# Side-chain swaps in a minibinder against competence protein TfoX

The target, bacterial competence protein TfoX: MASSIDTMEYIFEQLQALPGAYSRKMFGEYAFYFMDKVIGLLCDDQLFVKPTEAGKAFLGDPEYAAPYPGAKDHFLIPEDMWDDSAFLCELFRVSEPEITKPARKKPKAAK

The starting binder: KKKKRRRLIRRLIRLLRARGIEIEGIDEEELETFLEANEIDEDDDEDEIDKAFRILLFFLRRYRRRKQ

The two are predicted to dock like this:
């Protein structure tokens, strides 16, 4: 089952305190960006956040799940936390510094 | 940067075509989002690209069935 746009809009509404945050479609699912990095994913109407040490410390004892087959495990954010905008925004804020963009700036020399 | 990403996108589309996947209507912006979400770099080796391709096949097979 994909994610509904209503779910995406609800989650994104909770992220409005993050300056410059945005969402993008991803083949029936959604990605949530902060500082031009993907921090969270909405897949099958479930909210996932990329795992970081700061995020783990903030969450305490997070549940992990892969958002789709073949993907790395992410923090699975239970629905009862989705109403807490301050919580979601802070999770994104503490996570962001540890998440690197895909290497669009190329440190490796070409062969 | 956009040139290297376009090459990766074209490569992925060629791989999809080789598997018989209809590629008309694939939104390149969504493919770019997919690559960013899965942390796939234009300079990644063949193993990372192949992993990305398998995940992409999963998405497109589900997406196309629902797009009916």

Every structure and binding effect here is a computed estimate, and none has been measured.

## p.Glu29Gln, p.Phe34Tyr, p.Asp41Ser and p.Leu56Ile

How does this mutant compare with the baseline, the best design so far? In the starting binder, Glu29 forms a salt bridge with target Arg24, and Asp41 hydrogen-bonds to the target backbone. Phe34 rests on target Met26 and Phe27, and Leu56 on Phe27.

Prediction: It is expected to bind more weakly. Tyr34 and Ile56 keep their partners, but Gln29 only leans on Arg24 and Ser41 lets go. Those lost polar links may contribute.

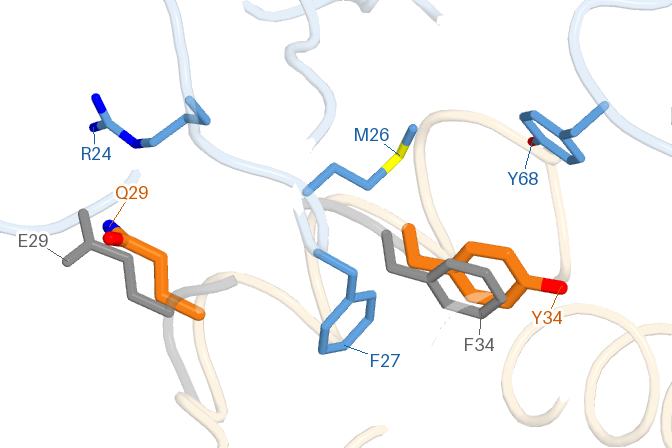
Swaps p.Phe34Tyr and p.Glu29Gln near target Arg24, Met26 and Phe27, with old side chains gray, new ones orange and target residues blue. Only one of the repeated predictions is pictured each time, with dashes for its possible hydrogen bonds; the text counts only contacts that most of the models share.

## p.Glu36Leu, p.Asp43Glu, p.Arg62Trp and p.Tyr63Leu

What follows from these mostly hydrophobic replacements? Binder Glu36 hydrogen-bonds to target Tyr33, Asp43 touches target Lys106, Arg62 pairs with target Glu29 and Asp44, and Tyr63 covers target Phe27 and Gly28.

Prediction: The predicted effect is negative. Leu63 stays on Phe27, Trp62 moves to target Tyr68 and Pro69, and Glu43 disengages. Leu36 still meets Tyr33 but cannot hydrogen-bond to it. The new packing apparently fails to repay the lost polar contacts.

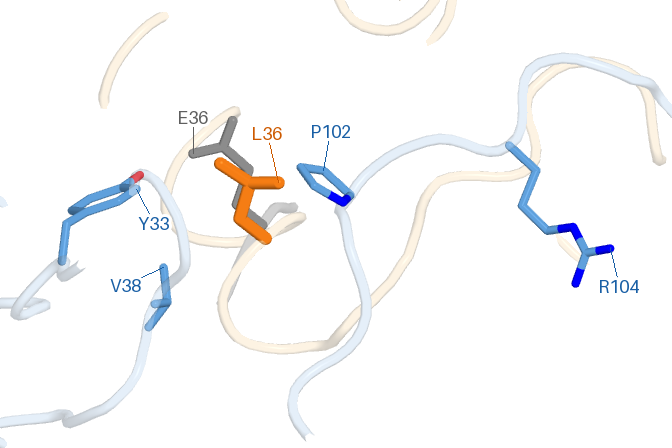
Swap p.Glu36Leu with target Tyr33, Val38, Pro102 and Arg104.

## p.Lys4Arg and p.Phe59Leu

Does position 59, in the binder's third helix, need a ring? Phe59 touches target Met26, Phe27, Glu29 and Tyr68, while Lys4 has no lasting partner.

Prediction: This mutant is predicted to bind more tightly and becomes the baseline. Leu59 retains only Tyr68, Arg4 stays free, and binder Glu30 gains contact with Met26. A smaller side chain may let the helices settle, though the contacts offer no clear explanation.

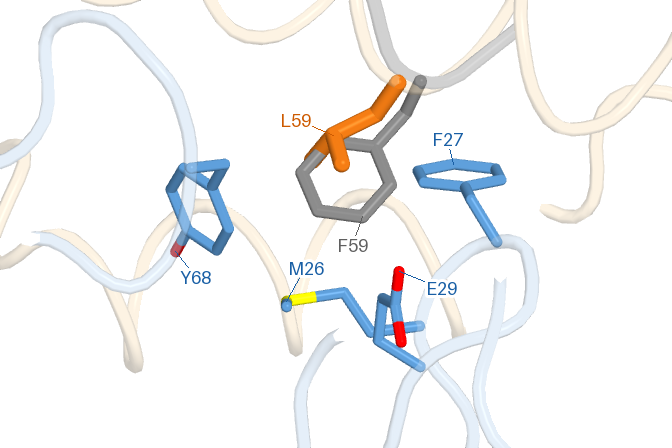
Swap p.Phe59Leu with target Met26, Phe27, Glu29 and Tyr68.

## p.Phe34Tyr, p.Glu39Leu and p.Ile55Glu

What if one charge leaves and another arrives? Binder loop residue Glu39 pairs with target Lys50 and Lys72, Ile55 lies against target Tyr68, Gly70 and Ala71, and Phe34 meets target Met26.

Prediction: The swaps are predicted to weaken binding. Tyr34 adds Tyr68, but Leu39 loses the salt bridges and Glu55 keeps only Gly70. Each charge change plausibly mismatches its surroundings.

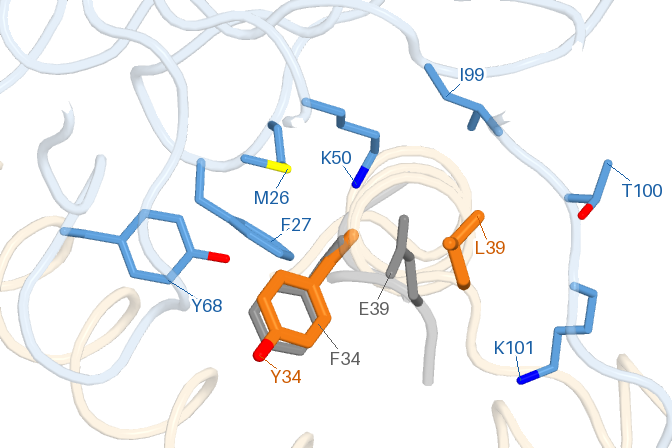
Swaps p.Glu39Leu and p.Phe34Tyr with target Met26, Lys50, Tyr68 and Lys101.

## p.Lys1Ser and p.Leu31Val

How does trimming these side chains fare? Binder Lys1 grazes target Lys105, and Leu31, in the second helix, rests on target Phe27.

Prediction: A stronger binder is expected, and both swaps join the baseline. Val31 keeps Phe27, Ser1 is free, and binder Arg62 regains its salt bridge with target Glu29. Removing a positive charge near a target lysine might help.

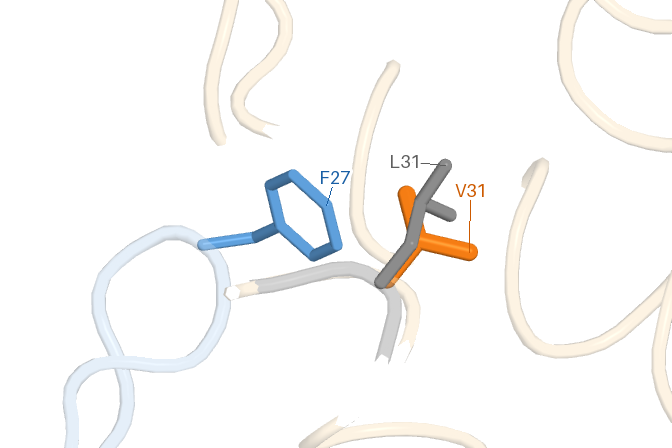
Swap p.Leu31Val beside target Phe27.

## p.Phe34Tyr, p.Ala37Ile and p.Arg62Met

Is there room for more bulk on the binder's second helix? Ala37 hydrogen-bonds through its backbone to target Lys50, Phe34 touches target Met26, and Arg62 pairs with target Glu29.

Prediction: The swaps are expected to reduce affinity. Ile37 reaches target Met26, Ala31, Val38 and Leu41, and Tyr34 keeps Met26, but Met62 disengages. The binder also loses packing on target Tyr33, so the bulk may displace the helix.

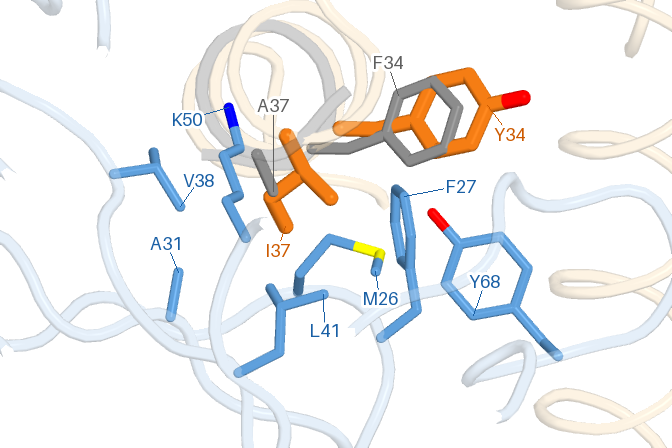
Swaps p.Ala37Ile and p.Phe34Tyr with target Met26, Ala31, Val38 and Leu41.

## p.Ile55Leu, p.Leu56Met and p.Leu60Gln

How adaptable is the binder's third helix? Ile55 sits on target Tyr68 and Gly70, while Leu56 and Leu60 flank target Phe27.

Prediction: This mutant is predicted to bind far more weakly. Leu55 loses Gly70. Met56 and Gln60 still reach Phe27, but binder Val31 no longer does. A polar amide is probably a poor neighbour for that ring, although the other swaps may share the cost.

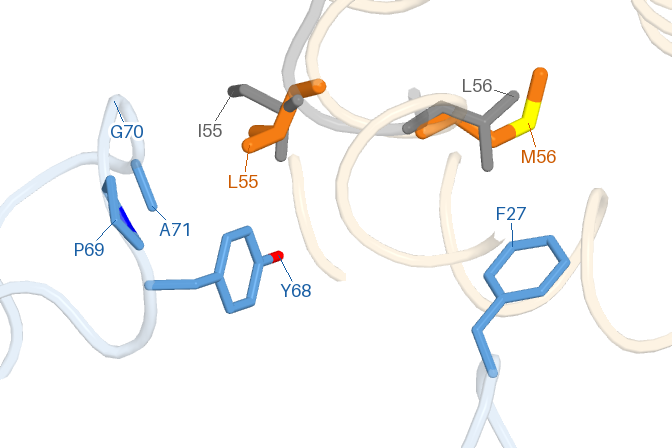
Swaps p.Ile55Leu and p.Leu56Met with target Phe27, Tyr68 and Gly70.

## p.Glu29Asp, p.Asn38Gln, p.Leu56Phe and p.Leu60Phe

What about surrounding target Phe27 with rings? Binder Leu56 and Leu60 touch it, Asn38 hydrogen-bonds to target Tyr68, and binder Glu29 now lacks a steady partner.

Prediction: Expected affinity is about the same, so the baseline stands. Both phenylalanines meet Phe27, Gln38 keeps the hydrogen bond, and Asp29 stays free. This patch seems to tolerate different hydrophobic shapes.

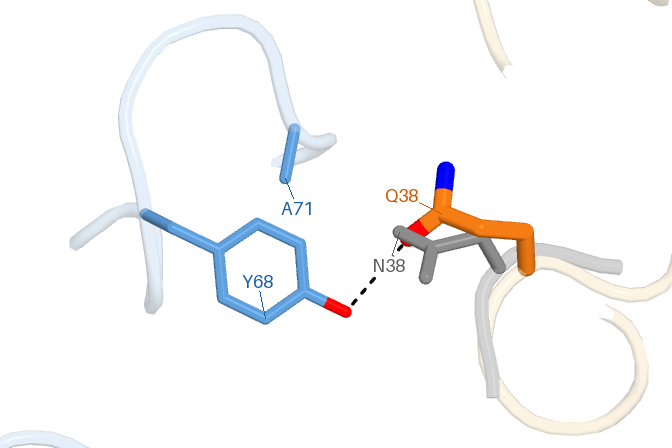
Swap p.Asn38Gln with target Tyr68 and Ala71.

## p.Ala37Asp and p.Asp41Ser

What does an acid do beside target Lys50? Binder Ala37 bonds to that lysine through its backbone, and Asp41 brushes target Pro102.

Prediction: A weaker binder is expected. Asp37 gains a salt bridge with Lys50 and a hydrogen bond to target Tyr68, and Ser41 rests on Pro102. However, Asp37 also presses against target Val38 and Leu41, where burying a charge may cost more than it earns.

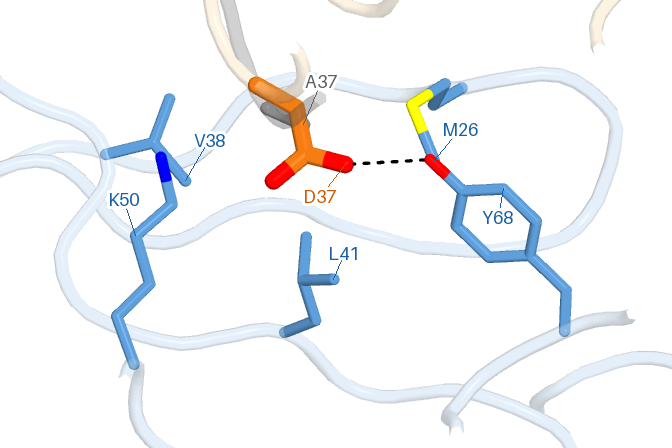
Swap p.Ala37Asp with target Val38, Leu41, Lys50 and Tyr68.

## p.Arg62Asn and p.Arg66Glu

How much do the binder's C-terminal arginines matter? Arg62 pairs with target Glu29, and Arg66 touches target Met1.

Prediction: Predicted binding is essentially unchanged, and neither swap is kept. Asn62 gives up the salt bridge, while Glu66 hydrogen-bonds to Met1's backbone and meets target Ala2. Either the changes offset each other or this edge contributes little.

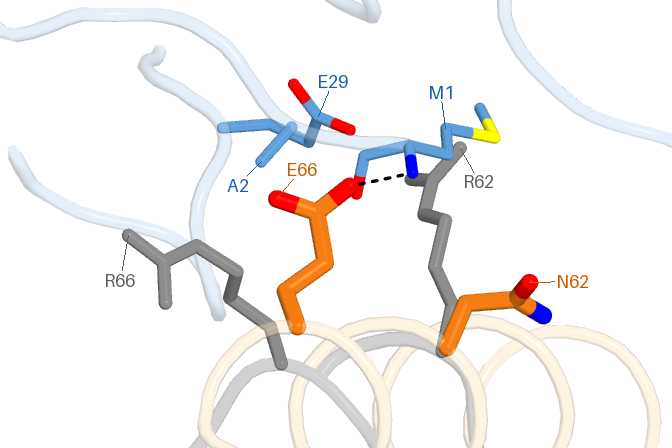
Swaps p.Arg66Glu and p.Arg62Asn with target Met1, Ala2 and Glu29.

## p.Arg5Val, p.Glu30Leu, p.Leu35Met and p.Arg66Lys

Can leucine stand in for binder Glu30? That glutamate lies along target Lys25, Met26 and Phe27 and hydrogen-bonds to Phe27's backbone. Binder Arg5 skims target Pro102, Arg66 touches target Met1, and Leu35 is free.

Prediction: The predicted effect is strongly negative. Leu30 loses Met26 and the hydrogen bond, and Val5, Met35 and Lys66 have no steady partners. Leaving the target's backbone unpaired is a likely cost.

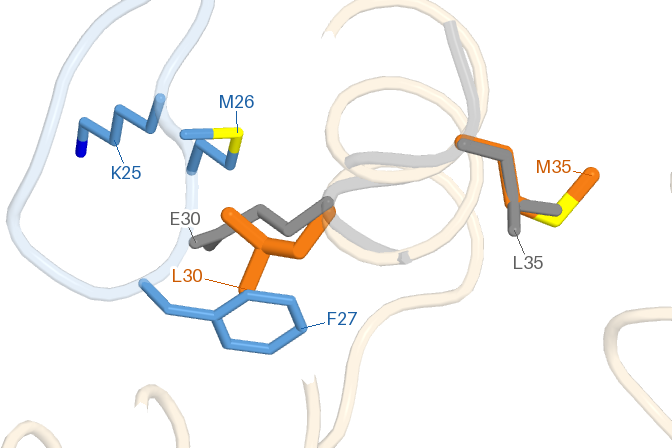
Swaps p.Glu30Leu and p.Leu35Met with target Lys25, Met26 and Phe27.

## p.Thr33Arg and p.Glu36Phe

What do larger side chains do near target Tyr33? Binder Thr33 nestles among target Arg24, Met26 and Tyr33, and Glu36 hydrogen-bonds to that tyrosine.

Prediction: The swaps are expected to reduce affinity sharply. Arg33 bonds to target Lys25's backbone but leaves Met26, and brings positive charge beside Arg24. Phe36 spreads onto target Val38, Lys101 and Pro102, without the hydrogen bond. Repulsion and lost polar pairing may both matter.

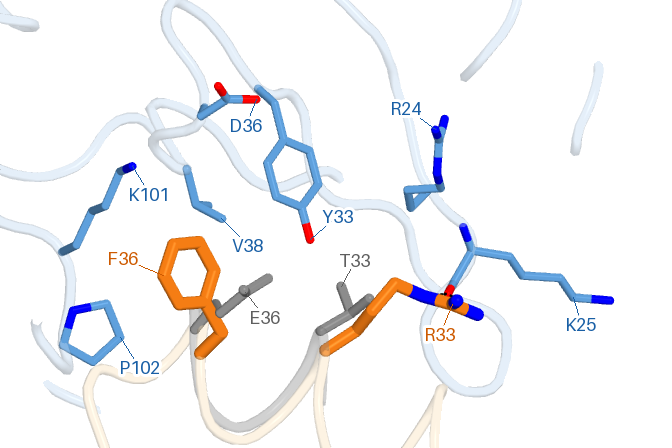
Swaps p.Glu36Phe and p.Thr33Arg with target Arg24, Lys25, Tyr33 and Val38.

## p.Glu30Asp, p.Ile55Leu and p.Leu60His

How does a shorter acid fare in this combination? Binder Glu30 bonds to target Phe27's backbone, Leu60 packs against Phe27, and Ile55 meets target Tyr68 and Gly70.

Prediction: The mutant is predicted to bind more weakly. Asp30 preserves the hydrogen bond and adds a salt bridge with target Lys25, and Leu55 adds target Ala71. His60 leaves Phe27, suggesting again that polarity is unwelcome at 60.

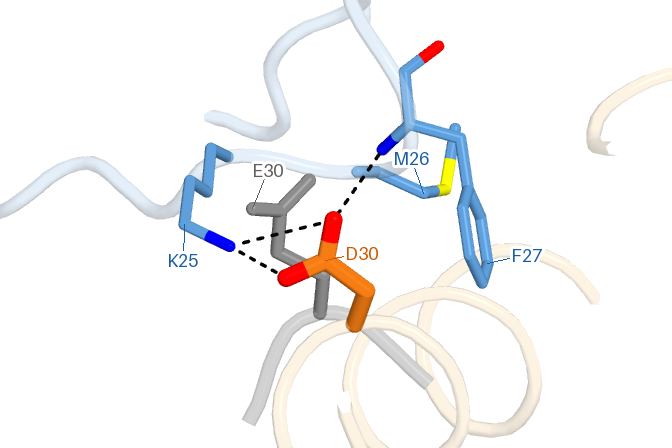
Swap p.Glu30Asp with target Lys25, Met26 and Phe27.

## p.Glu30Gly, p.Thr33Ile and p.Leu59Gln

What happens with these changes around target Met26? Binder Glu30 and Thr33 both touch it, Glu30 also bonds to target Phe27's backbone, and Leu59 rests on target Tyr68.

Prediction: A much weaker binder is expected. Ile33 keeps target Arg24 and Met26, and Gln59 trades Tyr68 for a hydrogen bond to Met26's backbone. Gly30 has no side chain to anchor it and may also loosen the helix.

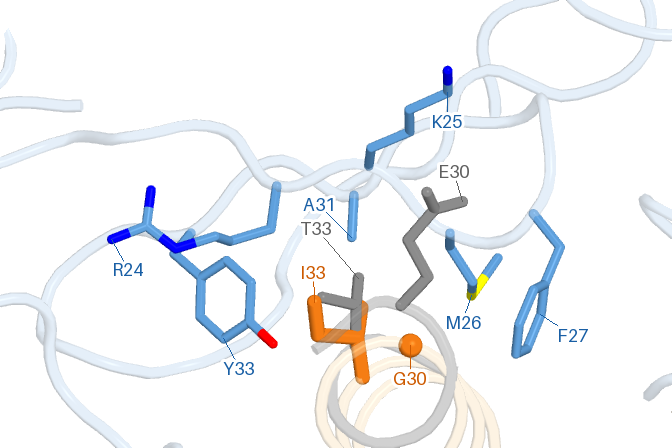
Swaps p.Thr33Ile and p.Glu30Gly with target Arg24, Met26, Phe27 and Tyr33.

## p.Glu30Ile, p.Phe34Tyr, p.Glu39Gln and p.Tyr63Phe

What if acids turn neutral and aromatic residues exchange hydroxyls? Binder Glu30 bonds to target Phe27's backbone, and Glu39 pairs with target Lys50 and Lys72. Phe34 touches target Met26, and Tyr63 covers target Phe27 and Gly28.

Prediction: These swaps are predicted to weaken binding greatly. The rings keep their partners, but Ile30 loses the hydrogen bond and Gln39 the salt bridges. The missing carboxylates are the likeliest cause.

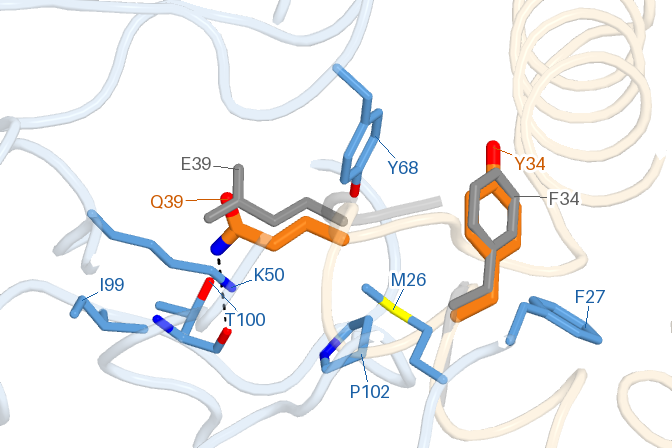
Swaps p.Glu39Gln and p.Phe34Tyr with target Met26, Phe27 and Lys50.

## p.Thr33Asp and p.Arg62Leu

Does an acid suit the site beside target Arg24? Binder Thr33 touches that arginine and target Met26 and Tyr33, while Arg62 pairs with target Glu29.

Prediction: The predicted effect is negative. Asp33 forms a salt bridge with Arg24 and hydrogen-bonds to Tyr33, but abandons Met26 and seems to displace binder Glu36's bond to the tyrosine. Leu62 disengages. Covering Met26 may be worth more than pairing charges.

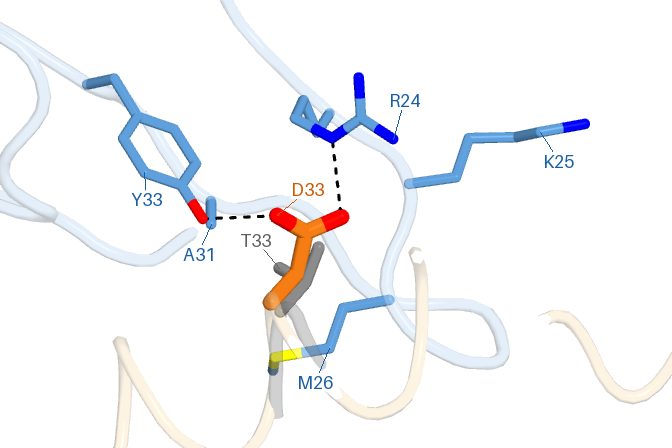
Swap p.Thr33Asp with target Arg24, Met26 and Tyr33.

## p.Glu29Ser, p.Thr33Val and p.Leu60Ile

What about a nonpolar residue shaped like threonine? Binder Thr33 meets target Arg24, Met26 and Tyr33, Leu60 touches target Phe27, and binder Glu29 is free.

Prediction: The swaps are expected to enhance affinity, and all enter the baseline. Val33 keeps Arg24 and Met26, Ile60 stays on Phe27, and Ser29 remains free. No contacts are gained, but a methyl in place of a hydroxyl may suit Met26 better.

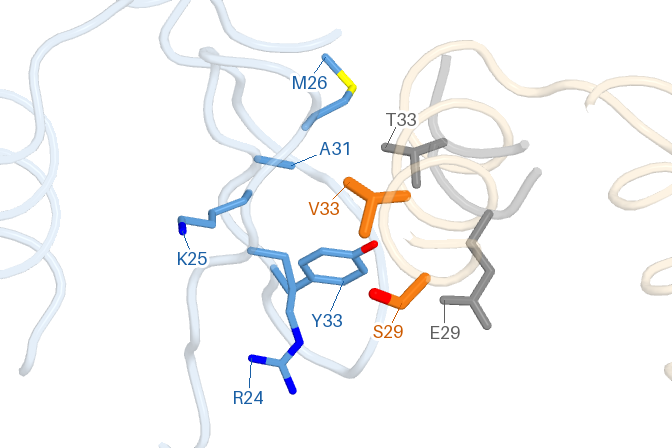
Swaps p.Thr33Val and p.Glu29Ser with target Arg24, Met26 and Tyr33.

## p.Glu22Asn, p.Glu36Asp, p.Asn38Glu and p.Asp41Ser

What comes of rearranging the binder's acids? Glu36 hydrogen-bonds to target Tyr33 and Asn38 to target Tyr68, while Glu22 and Asp41 lack steady partners.

Prediction: This mutant is predicted to bind more tightly and becomes the baseline. Asp36 and Glu38 preserve those bonds, Ser41 grazes target Pro102, and Asn22 is free. Binder Arg62 and Arg66 gain salt bridges with target Asp44, which may help, though no single swap can be credited.

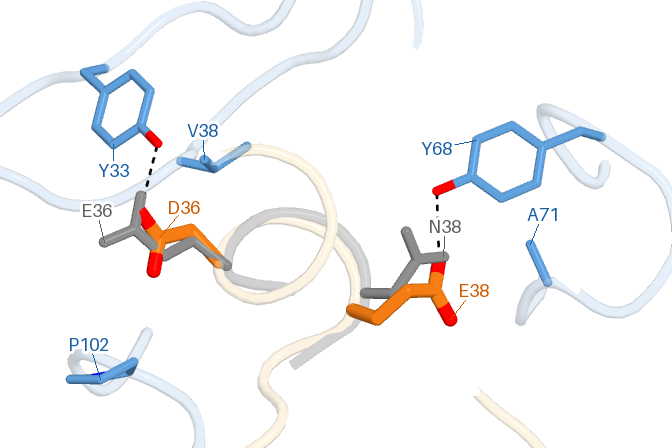
Swaps p.Glu36Asp and p.Asn38Glu with target Tyr33 and Tyr68.

## What the predictions favor against TfoX

This last mutant is the best overall, with a confidently modelled interface, and is predicted to bind far more tightly than the starting design.

Its sequence: SKKRRRRLIRRLIRLLRARGINIEGIDESEVEVFLDAEEISEDDDEDEIDKAFRILLFLIRRYRRRKQ

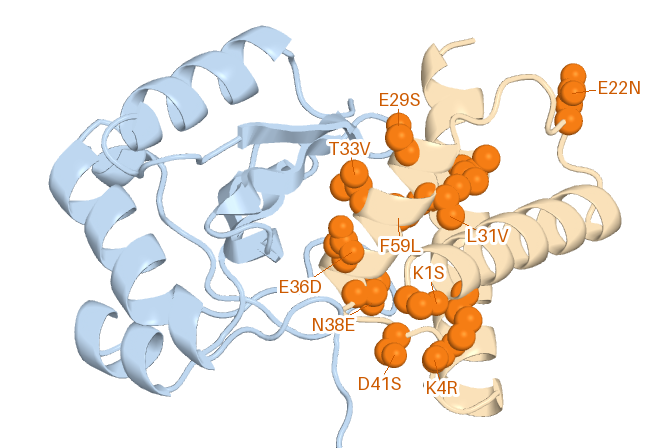
The final complex, with the target pale blue, the binder pale orange and side chains that differ from the start as orange spheres.

Most swaps came in groups, so these preferences are inferences. The predictions favor a hydrophobic cradle for target Met26 and Phe27, built from binder Val31, Val33, Phe34, Leu56, Ile60 and Tyr63. Binder Ile55, Phe58 and Leu59 cover the target loop from Tyr68 to Gly70.

Around this packing, they favor acids on the binder: Glu30 for target Phe27's backbone, Asp36 for target Tyr33, Glu39 for target Lys50, and Glu38 for target Tyr68, where an amide also serves. Binder Arg62 and Arg66 pair with target Glu29 and Asp44 but appear more replaceable.

The binder changes to avoid are removing the acid at 30, 36 or 39, placing charge at 33 or 55, enlarging Ala37, and putting polar residues at 59 or 60. Every mutant with Tyr34 is also predicted to bind more weakly. Against this target, extra contacts seem to count for less than keeping the hydrophobic patch covered and its polar rim paired.